# Nanobody substitutions against a Xanthomonas integrase SAM-like domain

The target was the integrase SAM-like N-terminal domain-containing protein from Xanthomonas.

Target sequence: MTLSALIDRYVKDLGKFRPMSATRGNLKRCEESLGEREVTTLTGQDILTHIGQRKAGPATVTIELGFLDEVLAAGRSLWSMTIPDVATATRPVLRRAGAIAKPVSATGGRRRRSWTT

Starting nanobody, numbered sequentially along the chain: EVQLVESGGGLVRAGGSLRLSCAASLRPGSFGRLSMGWFRQDPGKEREFVAAILWGDGSTSYPDSVKGRFTISKDNARNAVYLQMNNLKPEDTAVYYCAVGLFRQTGLEFFFYWGQGTQVTVSS

Predicted starting complex, target first:
């Protein structure tokens, strides 16, 4: 199953319970870059290459990686797919490189989605 | 998958010059914050950073050991980088590896595609 096919299944099956326009929007760039990849063979290098080519700020990339991670997790948990946990595995190096935002500290209290960067 | 192909290594006398080339299988014209660079390695030692260029803005980085002698450049149309090595010294003898990494980072952990290496030998 390709990443595009997994995204389509995710949107179809979970769209019965909530709107999916934000999900589609935040996955658009990942789908353009990685959509034809087999999800079972995704590598950390695929994620690092995509993020390195992504023209967006750290806050936007953080949100997009989060949506990708949720789709891959759904493939594992809801549809019993053997999908490597590449989004989680790459976050430490991406954070150290400044490609994604730092976790919000306990004093930060802000739970709103970032619409900038 | 990205493939890196190095060329231009060889034997040269001290004070001489060599030009290394590395072609990448990235799509032509991709803008991004990927970098390409060069590391070198002596047997039994860790890879040492030599030069990097950020693909998007062309900014470069060098350690003091090669600054002023080595120049990295890129060719966007060919998805290639070049390392011009001038005033070579015997201590520049090593296997030189082309690599792709993230942003302006120079630490080894930020480079995640590697070429096969090309030998550079500088005789006294």
């Amino acid at each position: 199953m390709t990443l595009s096919a997994l995204i389509d299944r995710y949107v179809k099956d979970l769209g019965k319970f909530r709107p999916m326009s934000a999900t589609r929007g935040n996955l658009k760039r990942c789908e353009e870059s990685l959509g034809e990849r087999e999800v079972t063979t995704l590598t950390g290098q695929d994620i690092l290459t995509h993020i390195g080519q992504r023209k967006a700020g750290p806050a936007t990339v953080t949100i997009e990686l989060g949506f990708l991670d949720e789709v891959l997790a759904a493939g594992r948990s809801l549809w019993s797919m053997t999908i490597p946990d590449v989004a989680t595995a790459t976050r430490p190096v991406l954070r150290r490189a400044g490609a994604i935002a730092k976790p919000v500290s306990a004093t930060g209290g802000r739970r709103r989605r970032s619409w900038t960067t | 998958e990205v493939q890196l192909v190095e060329s231009g290594g060889g034997l040269v006398r001290a004070g001489g010059s060599l030009r290394l080339s590395c072609a990448a299988s990235l799509r032509p014209g991709s803008f991004g914050r990927l970098s390409m660079g060069w590391f070198r390695q002596d047997p039994g030692k860790e890879r040492e950073f030599v030069a990097a260029i950020l693909w998007g803005d062309g900014s470069t980085s060098y350690p003091d050991s090669v600054k002023g002698r080595f120049t990295i450049s890129k060719d966007n149309a060919r998805n290639a980088v070049y390392l011009q090595m001038n005033n070579l010294k015997p201590e520049d003898t090593a296997v030189y590896y082309c690599a792709v990494g993230l942003f302006r980072q120079t630490g080894l952990e930020f480079f995640f595609y590697w070429g096969q290496g090309t030998q550079v030998t500088v005789s006294s």

All structures and outcomes here were computed, and none was tested in the laboratory.

## CDR1 and CDR3 along the target's helices

The first variant changed the binder's phenylalanine 31 to methionine and phenylalanine 112 to aspartate. Phe31 had only grazed target Gln53, whereas Phe112 lay against Gln45, Leu48 and Thr49 and hydrogen-bonded to Gln45 through its backbone. Predicted affinity fell sharply, and no reliable binding pose emerged. Putting a small, charged group beside Leu48 was the likelier cause, although the substitutions were not separated.

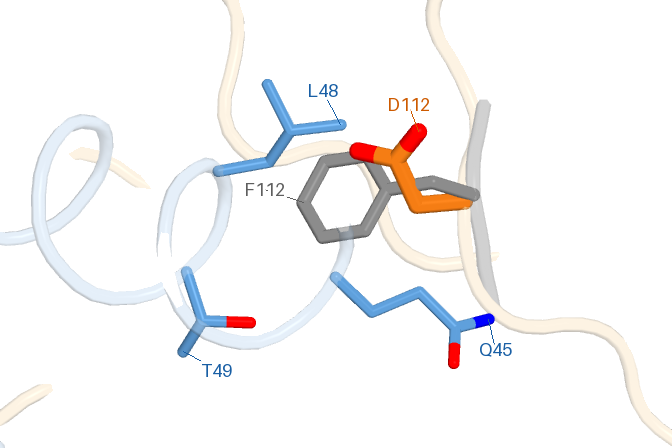
Phenylalanine 112 to aspartate, overlaid on the earlier pose near target Gln45, Leu48 and Thr49, with the old side chain gray, the new one orange and the target blue. Dashes in these pictures mark polar contacts in a single prediction; the text counts only contacts that most of the models share.

The next variant took leucine 26 to valine in CDR1 and glycine 56 to serine in CDR2. Leu26 had brushed target Thr49 and Gln53, while Gly56 had no lasting contact. Predicted affinity rose, and this became the running best. Neither new residue touched the target consistently, though binder Gln105 gained a hydrogen bond to target Thr116. The contacts did not show how either substitution helped.

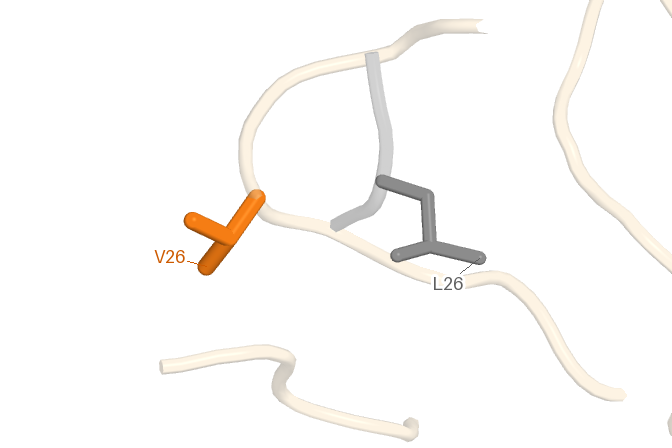
Leucine 26 to valine, with the old binder overlaid on the new pose and no target residue near enough to draw.

Proline 28 to phenylalanine and glycine 32 to serine followed, both in CDR1. Pro28 had made no persistent contact, and Gly32 had just reached target Gly52. With a further rise in predicted affinity, both were carried into the running best. Ser32 hydrogen-bonded to and rested against target Gln53, which Phe28 touched lightly. The binder's Gly29 backbone and Phe31 also engaged Gln53, while the Gln105 bond disappeared. The loop seemed to have settled around the glutamine, whose amide can both donate and accept hydrogen bonds.

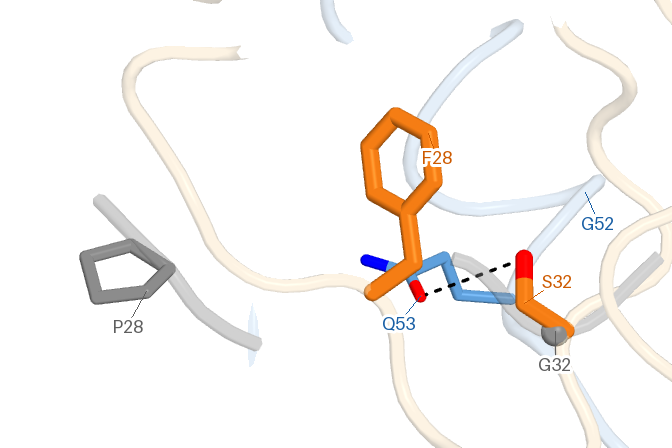
Glycine 32 to serine and proline 28 to phenylalanine beside target Gly52 and Gln53.

Another variant combined arginine 33 to proline with phenylalanine 110 to tyrosine. Binder Arg33 had paired backbone to backbone with target Gly52 and hydrogen-bonded to the backbones of Arg54 and Ala56. Phe110 had covered target Val93, Arg96 and Ala97. Predicted affinity fell steeply, with no dependable pose. Proline has neither a backbone NH nor arginine's side-chain donors, and tyrosine brought a hydroxyl to a largely nonpolar patch, so either could have been responsible.

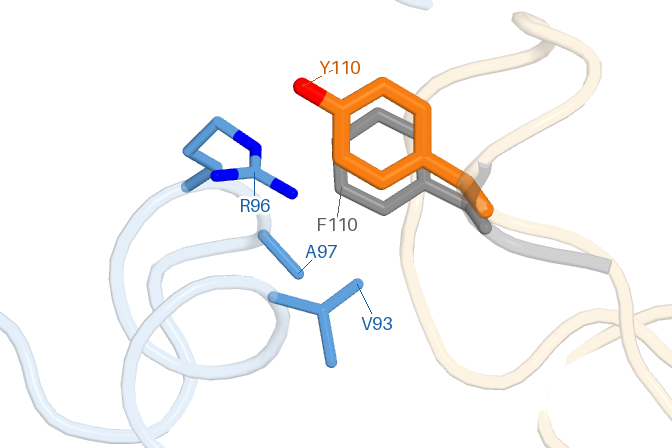
Phenylalanine 110 to tyrosine, overlaid on the earlier pose near target Val93, Arg96 and Ala97.

## CDR2 at the target's Trp115

In CDR2, serine 59 to tryptophan was paired with serine 61 to methionine. Ser59 had hydrogen-bonded to target Trp115, and Ser61 had sat against it. The result was a large fall in predicted affinity. Neither replacement kept a stable contact, and binder Ser35 and Ala52 lost Trp115 too. Small residues probably left room for the target's indole ring that the bulkier pair took away.

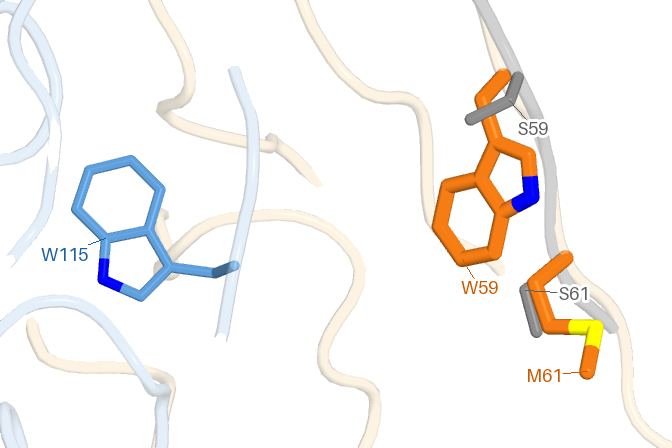
Serine 59 to tryptophan and serine 61 to methionine near target Trp115.

## The CDR3 aromatics and the loop around target Gln53

Phenylalanine 112 to histidine was tried alone, at the binder position facing target Gln45, Leu48 and Thr49. Predicted affinity fell far below the running best, and the model found no convincing pose. Histidine is also a flat ring, but it is smaller and more polar, which suggested that this patch needed a hydrophobic partner.

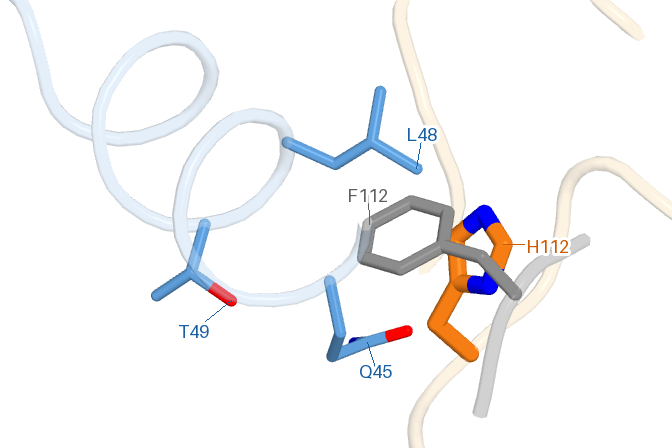
Phenylalanine 112 to histidine beside target Gln45, Leu48 and Thr49.

A single CDR1 substitution, serine 32 to glutamine, replaced a side chain that had hydrogen-bonded to target Gln53. It brought a heavy fall in predicted affinity. Gln32 lay against target Lys55 instead, binder Gly29 lost its bond to Gln53, and Leu34 left Thr49. The Gln105 bond to target Thr116 returned but did not compensate. Glutamine was probably too long for the close fit that serine had made.

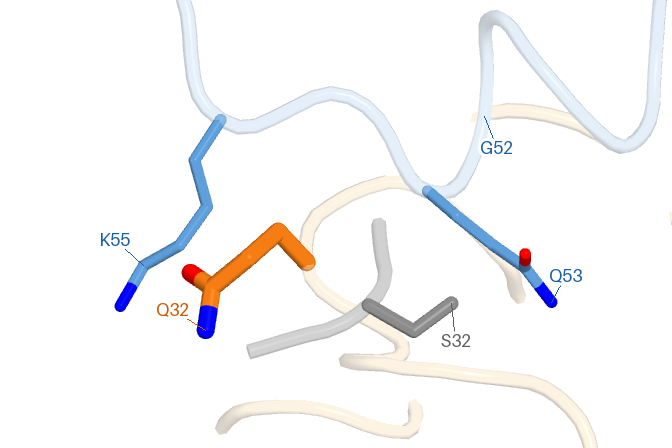
Serine 32 to glutamine among target Gly52, Gln53 and Lys55.

Within CDR3, phenylalanine 110 to histidine came together with tyrosine 113 to glycine. The former had covered target Val93, Arg96 and Ala97, and the latter had leaned on Gln45. Predicted affinity fell by a wide margin, leaving the pose uncertain. One substitution made a ring more polar and the other removed a ring, so packing may have suffered on both helices.

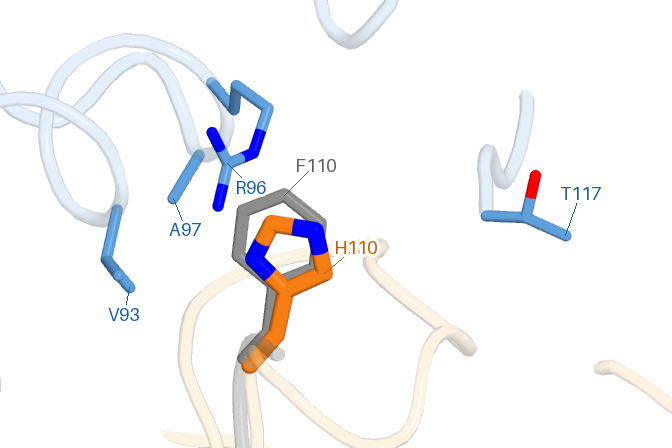
Phenylalanine 110 to histidine near target Val93, Arg96, Ala97 and Thr117.

Phenylalanine 31 to tyrosine and leucine 34 to phenylalanine enlarged two CDR1 side chains. Phe31 had touched target Gln53 and Lys55, while Leu34 had nestled against Thr49, Gly52 and Gln53. Here predicted affinity fell markedly. Phe34 kept the same partners, but Tyr31 held only Lys55. Binder Gly29 lost Gln53, Leu102 lost Ala97 and Phe112 lost Thr49, although Arg104 gained a bond to the target's Arg112 backbone. The extra bulk may have nudged the nanobody off the helices.

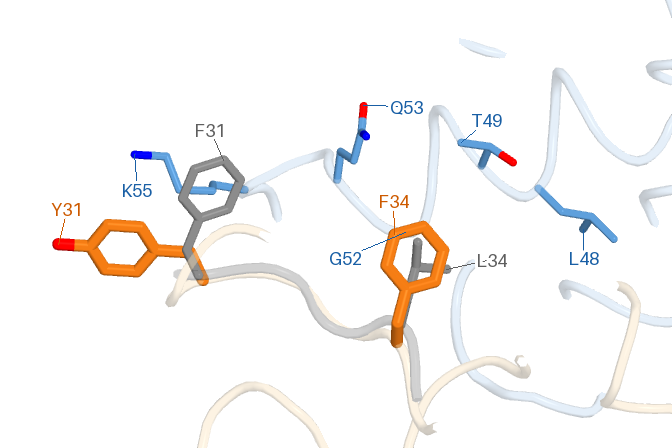
Leucine 34 to phenylalanine and phenylalanine 31 to tyrosine, with target Leu48, Thr49, Gly52, Gln53 and Lys55.

## CDR1 and the contacts with the target's tail

One variant joined phenylalanine 28 to leucine with arginine 104 to glutamate. Phe28 had only skimmed target Gln53. Binder Arg104 had stretched along target Arg113, Ser114 and Trp115, hydrogen-bonding to the backbones of Arg113 and Thr116. Predicted affinity fell sharply, and no pose could be trusted. Glutamate might seem to suit an arginine-rich tail, but it offers less packing surface and its carboxylate cannot donate to a backbone carbonyl. A contribution from Leu28 could not be excluded.

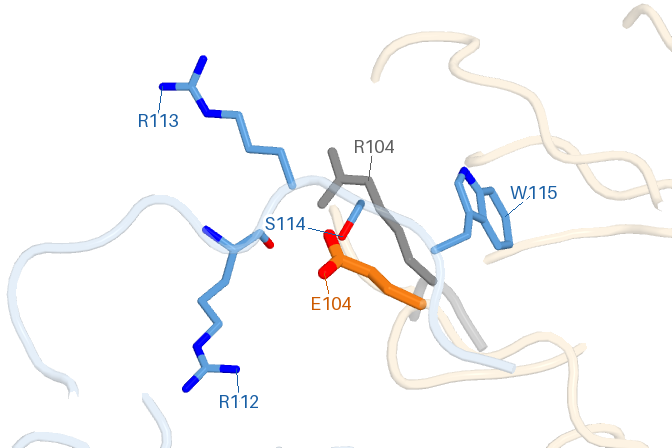
Arginine 104 to glutamate, overlaid on the earlier pose near target Arg112, Arg113, Ser114 and Trp115.

Phenylalanine 28 to tyrosine was then paired with arginine 33 to isoleucine, altering the light touch on target Gln53 and the residue bonded to the backbone of Gly52, Arg54 and Ala56. A large fall in predicted affinity followed, without a well-defined pose. Isoleucine, like proline before it, has no side-chain donors, which pointed to Arg33, though that residue was never changed alone.

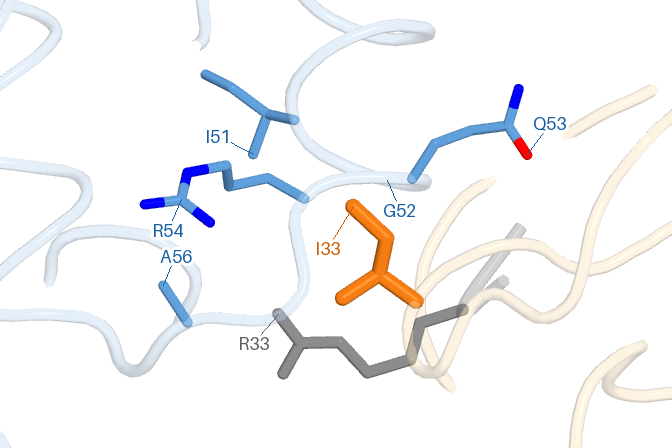
Arginine 33 to isoleucine, overlaid on the earlier pose near target Ile51, Gly52, Gln53, Arg54 and Ala56.

Serine 32 to aspartate and glycine 107 to asparagine came next. Ser32 had bonded to target Gln53, and Gly107 had faintly contacted Thr116. Predicted affinity fell a long way. Asp32 kept a hydrogen bond to Gln53, Asn107 grazed Thr116 and Thr117, and binder Arg104 reached the target's Arg112 backbone. However, binder Gly29 and Phe31 lost Gln53, and Gln105 lost Ala97. As with glutamine, a larger residue at 32 may have disturbed the loop, but Asn107 could have shared the blame.

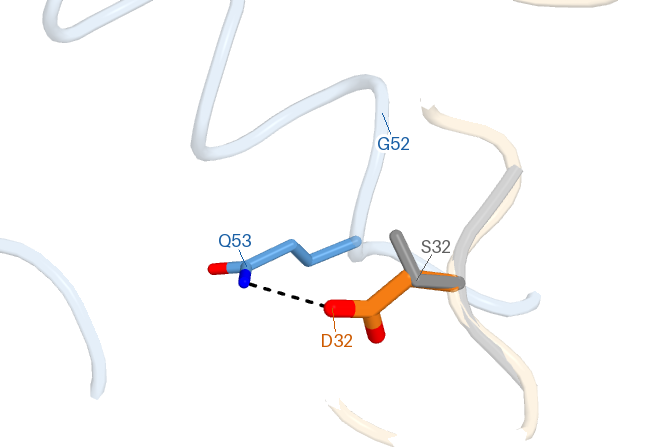
Serine 32 to aspartate beside target Gly52 and Gln53.

Valine 26 to leucine restored the starting residue at a binder position that had no regular target contact. Predicted affinity rose, making this the running best. Leu26 rested on target Thr49, and the backbone of binder Arg27 gained a hydrogen bond to Gln53. Leucine's longer reach probably suited the remodelled loop. The earlier gain may therefore have come from Ser56, although CDR1 had changed in between.

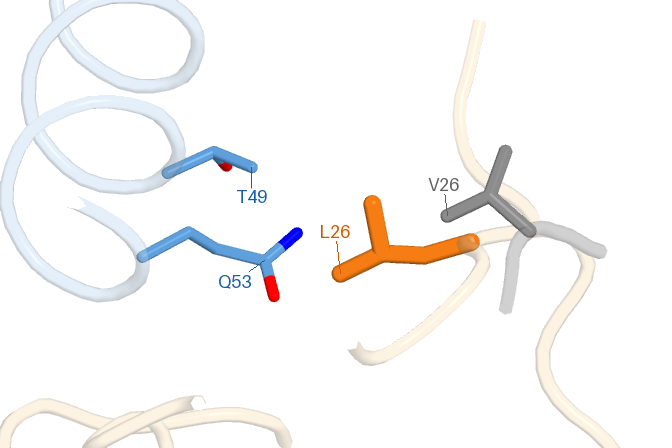
Valine 26 to leucine near target Thr49 and Gln53.

Phenylalanine 31 to glutamate was tested with arginine 104 to tyrosine. Phe31 had lain against target Lys55, and Arg104 had followed the tail, close to the like charge of target Arg113. Predicted affinity held about level, and neither substitution was kept. Glu31 still touched Lys55. Tyr104 lost the hydrogen bond to Arg113 but spanned target Arg112 to Trp115 and preserved the backbone pairing with Thr116. Broader packing and relief of charge repulsion may have offset the lost bond.

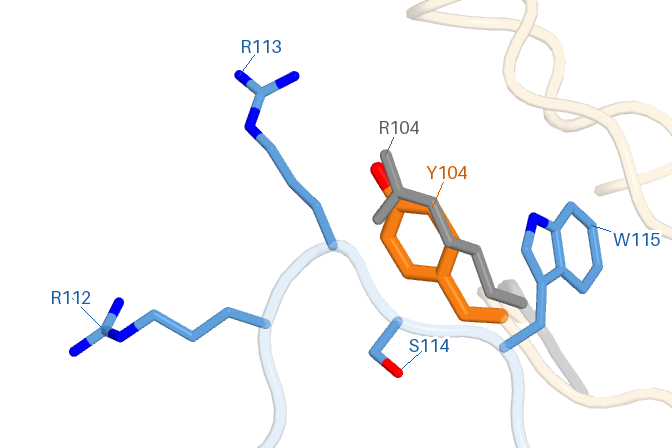
Arginine 104 to tyrosine along target Arg112, Arg113, Ser114 and Trp115.

## Side chains facing target Thr49 and Trp115

Leucine 54 to alanine accompanied phenylalanine 112 to tyrosine. Binder Leu54 had pressed against target Trp115, and Phe112 against Gln45, Leu48 and Thr49. Predicted affinity fell substantially. Ala54 still reached Trp115, Tyr112 traded packing on Thr49 for a hydrogen bond, and binder Glu109 formed a salt bridge with target Arg96. The new polar contacts apparently did not repay the nonpolar packing given up at one or both positions.

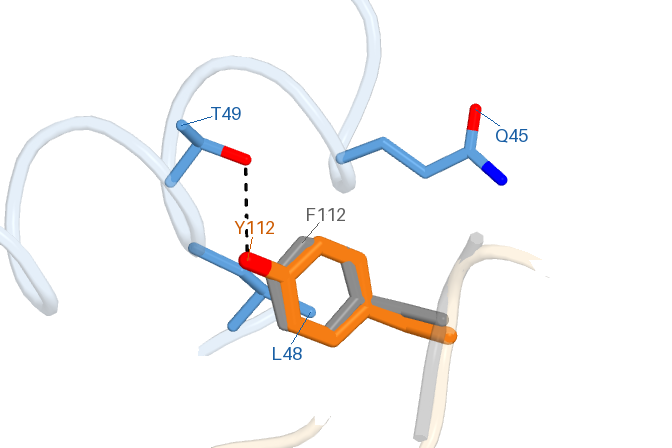
Phenylalanine 112 to tyrosine beside target Gln45, Leu48 and Thr49.

Leucine 34 to tyrosine was combined with serine 61 to asparagine. Leu34 had fitted against target Thr49, Gly52 and Gln53, and Ser61 against Trp115. The fall in predicted affinity was large, and no credible pose remained. Both positions had already fared poorly in variants that enlarged them, so crowding at either was plausible.

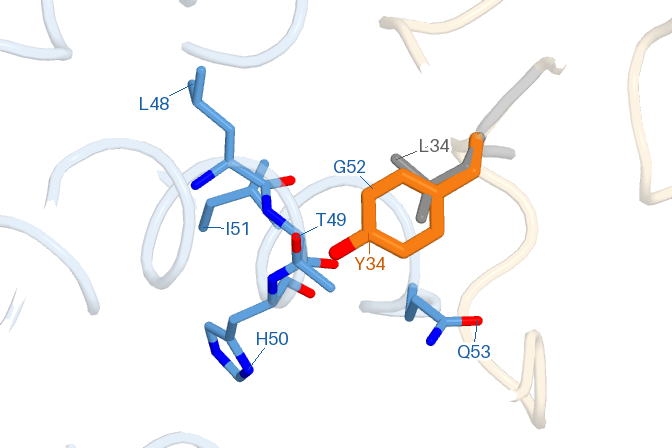
Leucine 34 to tyrosine, overlaid on the earlier pose near target residues Leu48 to Gln53.

## The whole interface

The best design was the variant that restored Leu26. It differed from the start by proline 28 to phenylalanine, glycine 32 to serine and glycine 56 to serine. Its predicted affinity was far higher than the start's, and its interface was modelled with confidence.

Best design: EVQLVESGGGLVRAGGSLRLSCAASLRFGSFSRLSMGWFRQDPGKEREFVAAILWSDGSTSYPDSVKGRFTISKDNARNAVYLQMNNLKPEDTAVYYCAVGLFRQTGLEFFFYWGQGTQVTVSS

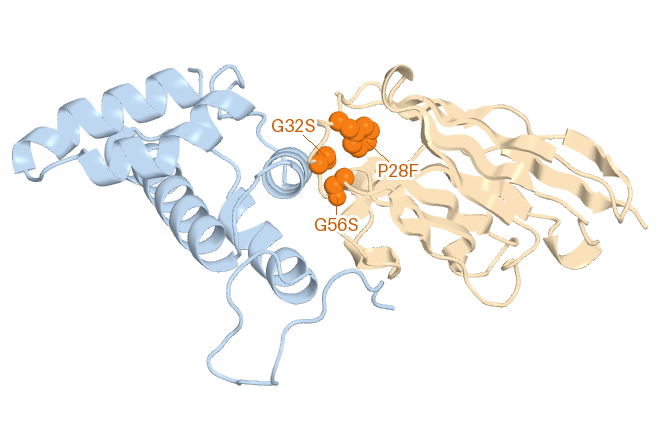
The whole complex, with the target pale blue, the binder pale orange and side chains that differ from the start as orange spheres.

The predictions favored a CDR1 fitted closely around target Gln53, with a small hydrogen-bonding serine at binder position 32 and backbone bonds from Arg27 and Gly29. Leucines at 26 and 34 covered target Thr49, while Arg33 supplied donors to the adjoining target loop. In CDR3 they favored hydrophobic phenylalanines at 112, against target Leu48, and at 110, against Val93 and Ala97, with Tyr113 beside Gln45. Target Trp115 was best accommodated by small serines at binder positions 59 and 61, Leu54, and a large residue at 104, either arginine or possibly tyrosine.

The clearest things to avoid, each tested alone, were a polar ring at binder position 112 and a long side chain at 32. On the weaker evidence of paired substitutions, the predictions also disfavored aromatics at 34, more polar rings at 110, extra bulk at 59 and 61, glutamate at 104 and loss of Arg33.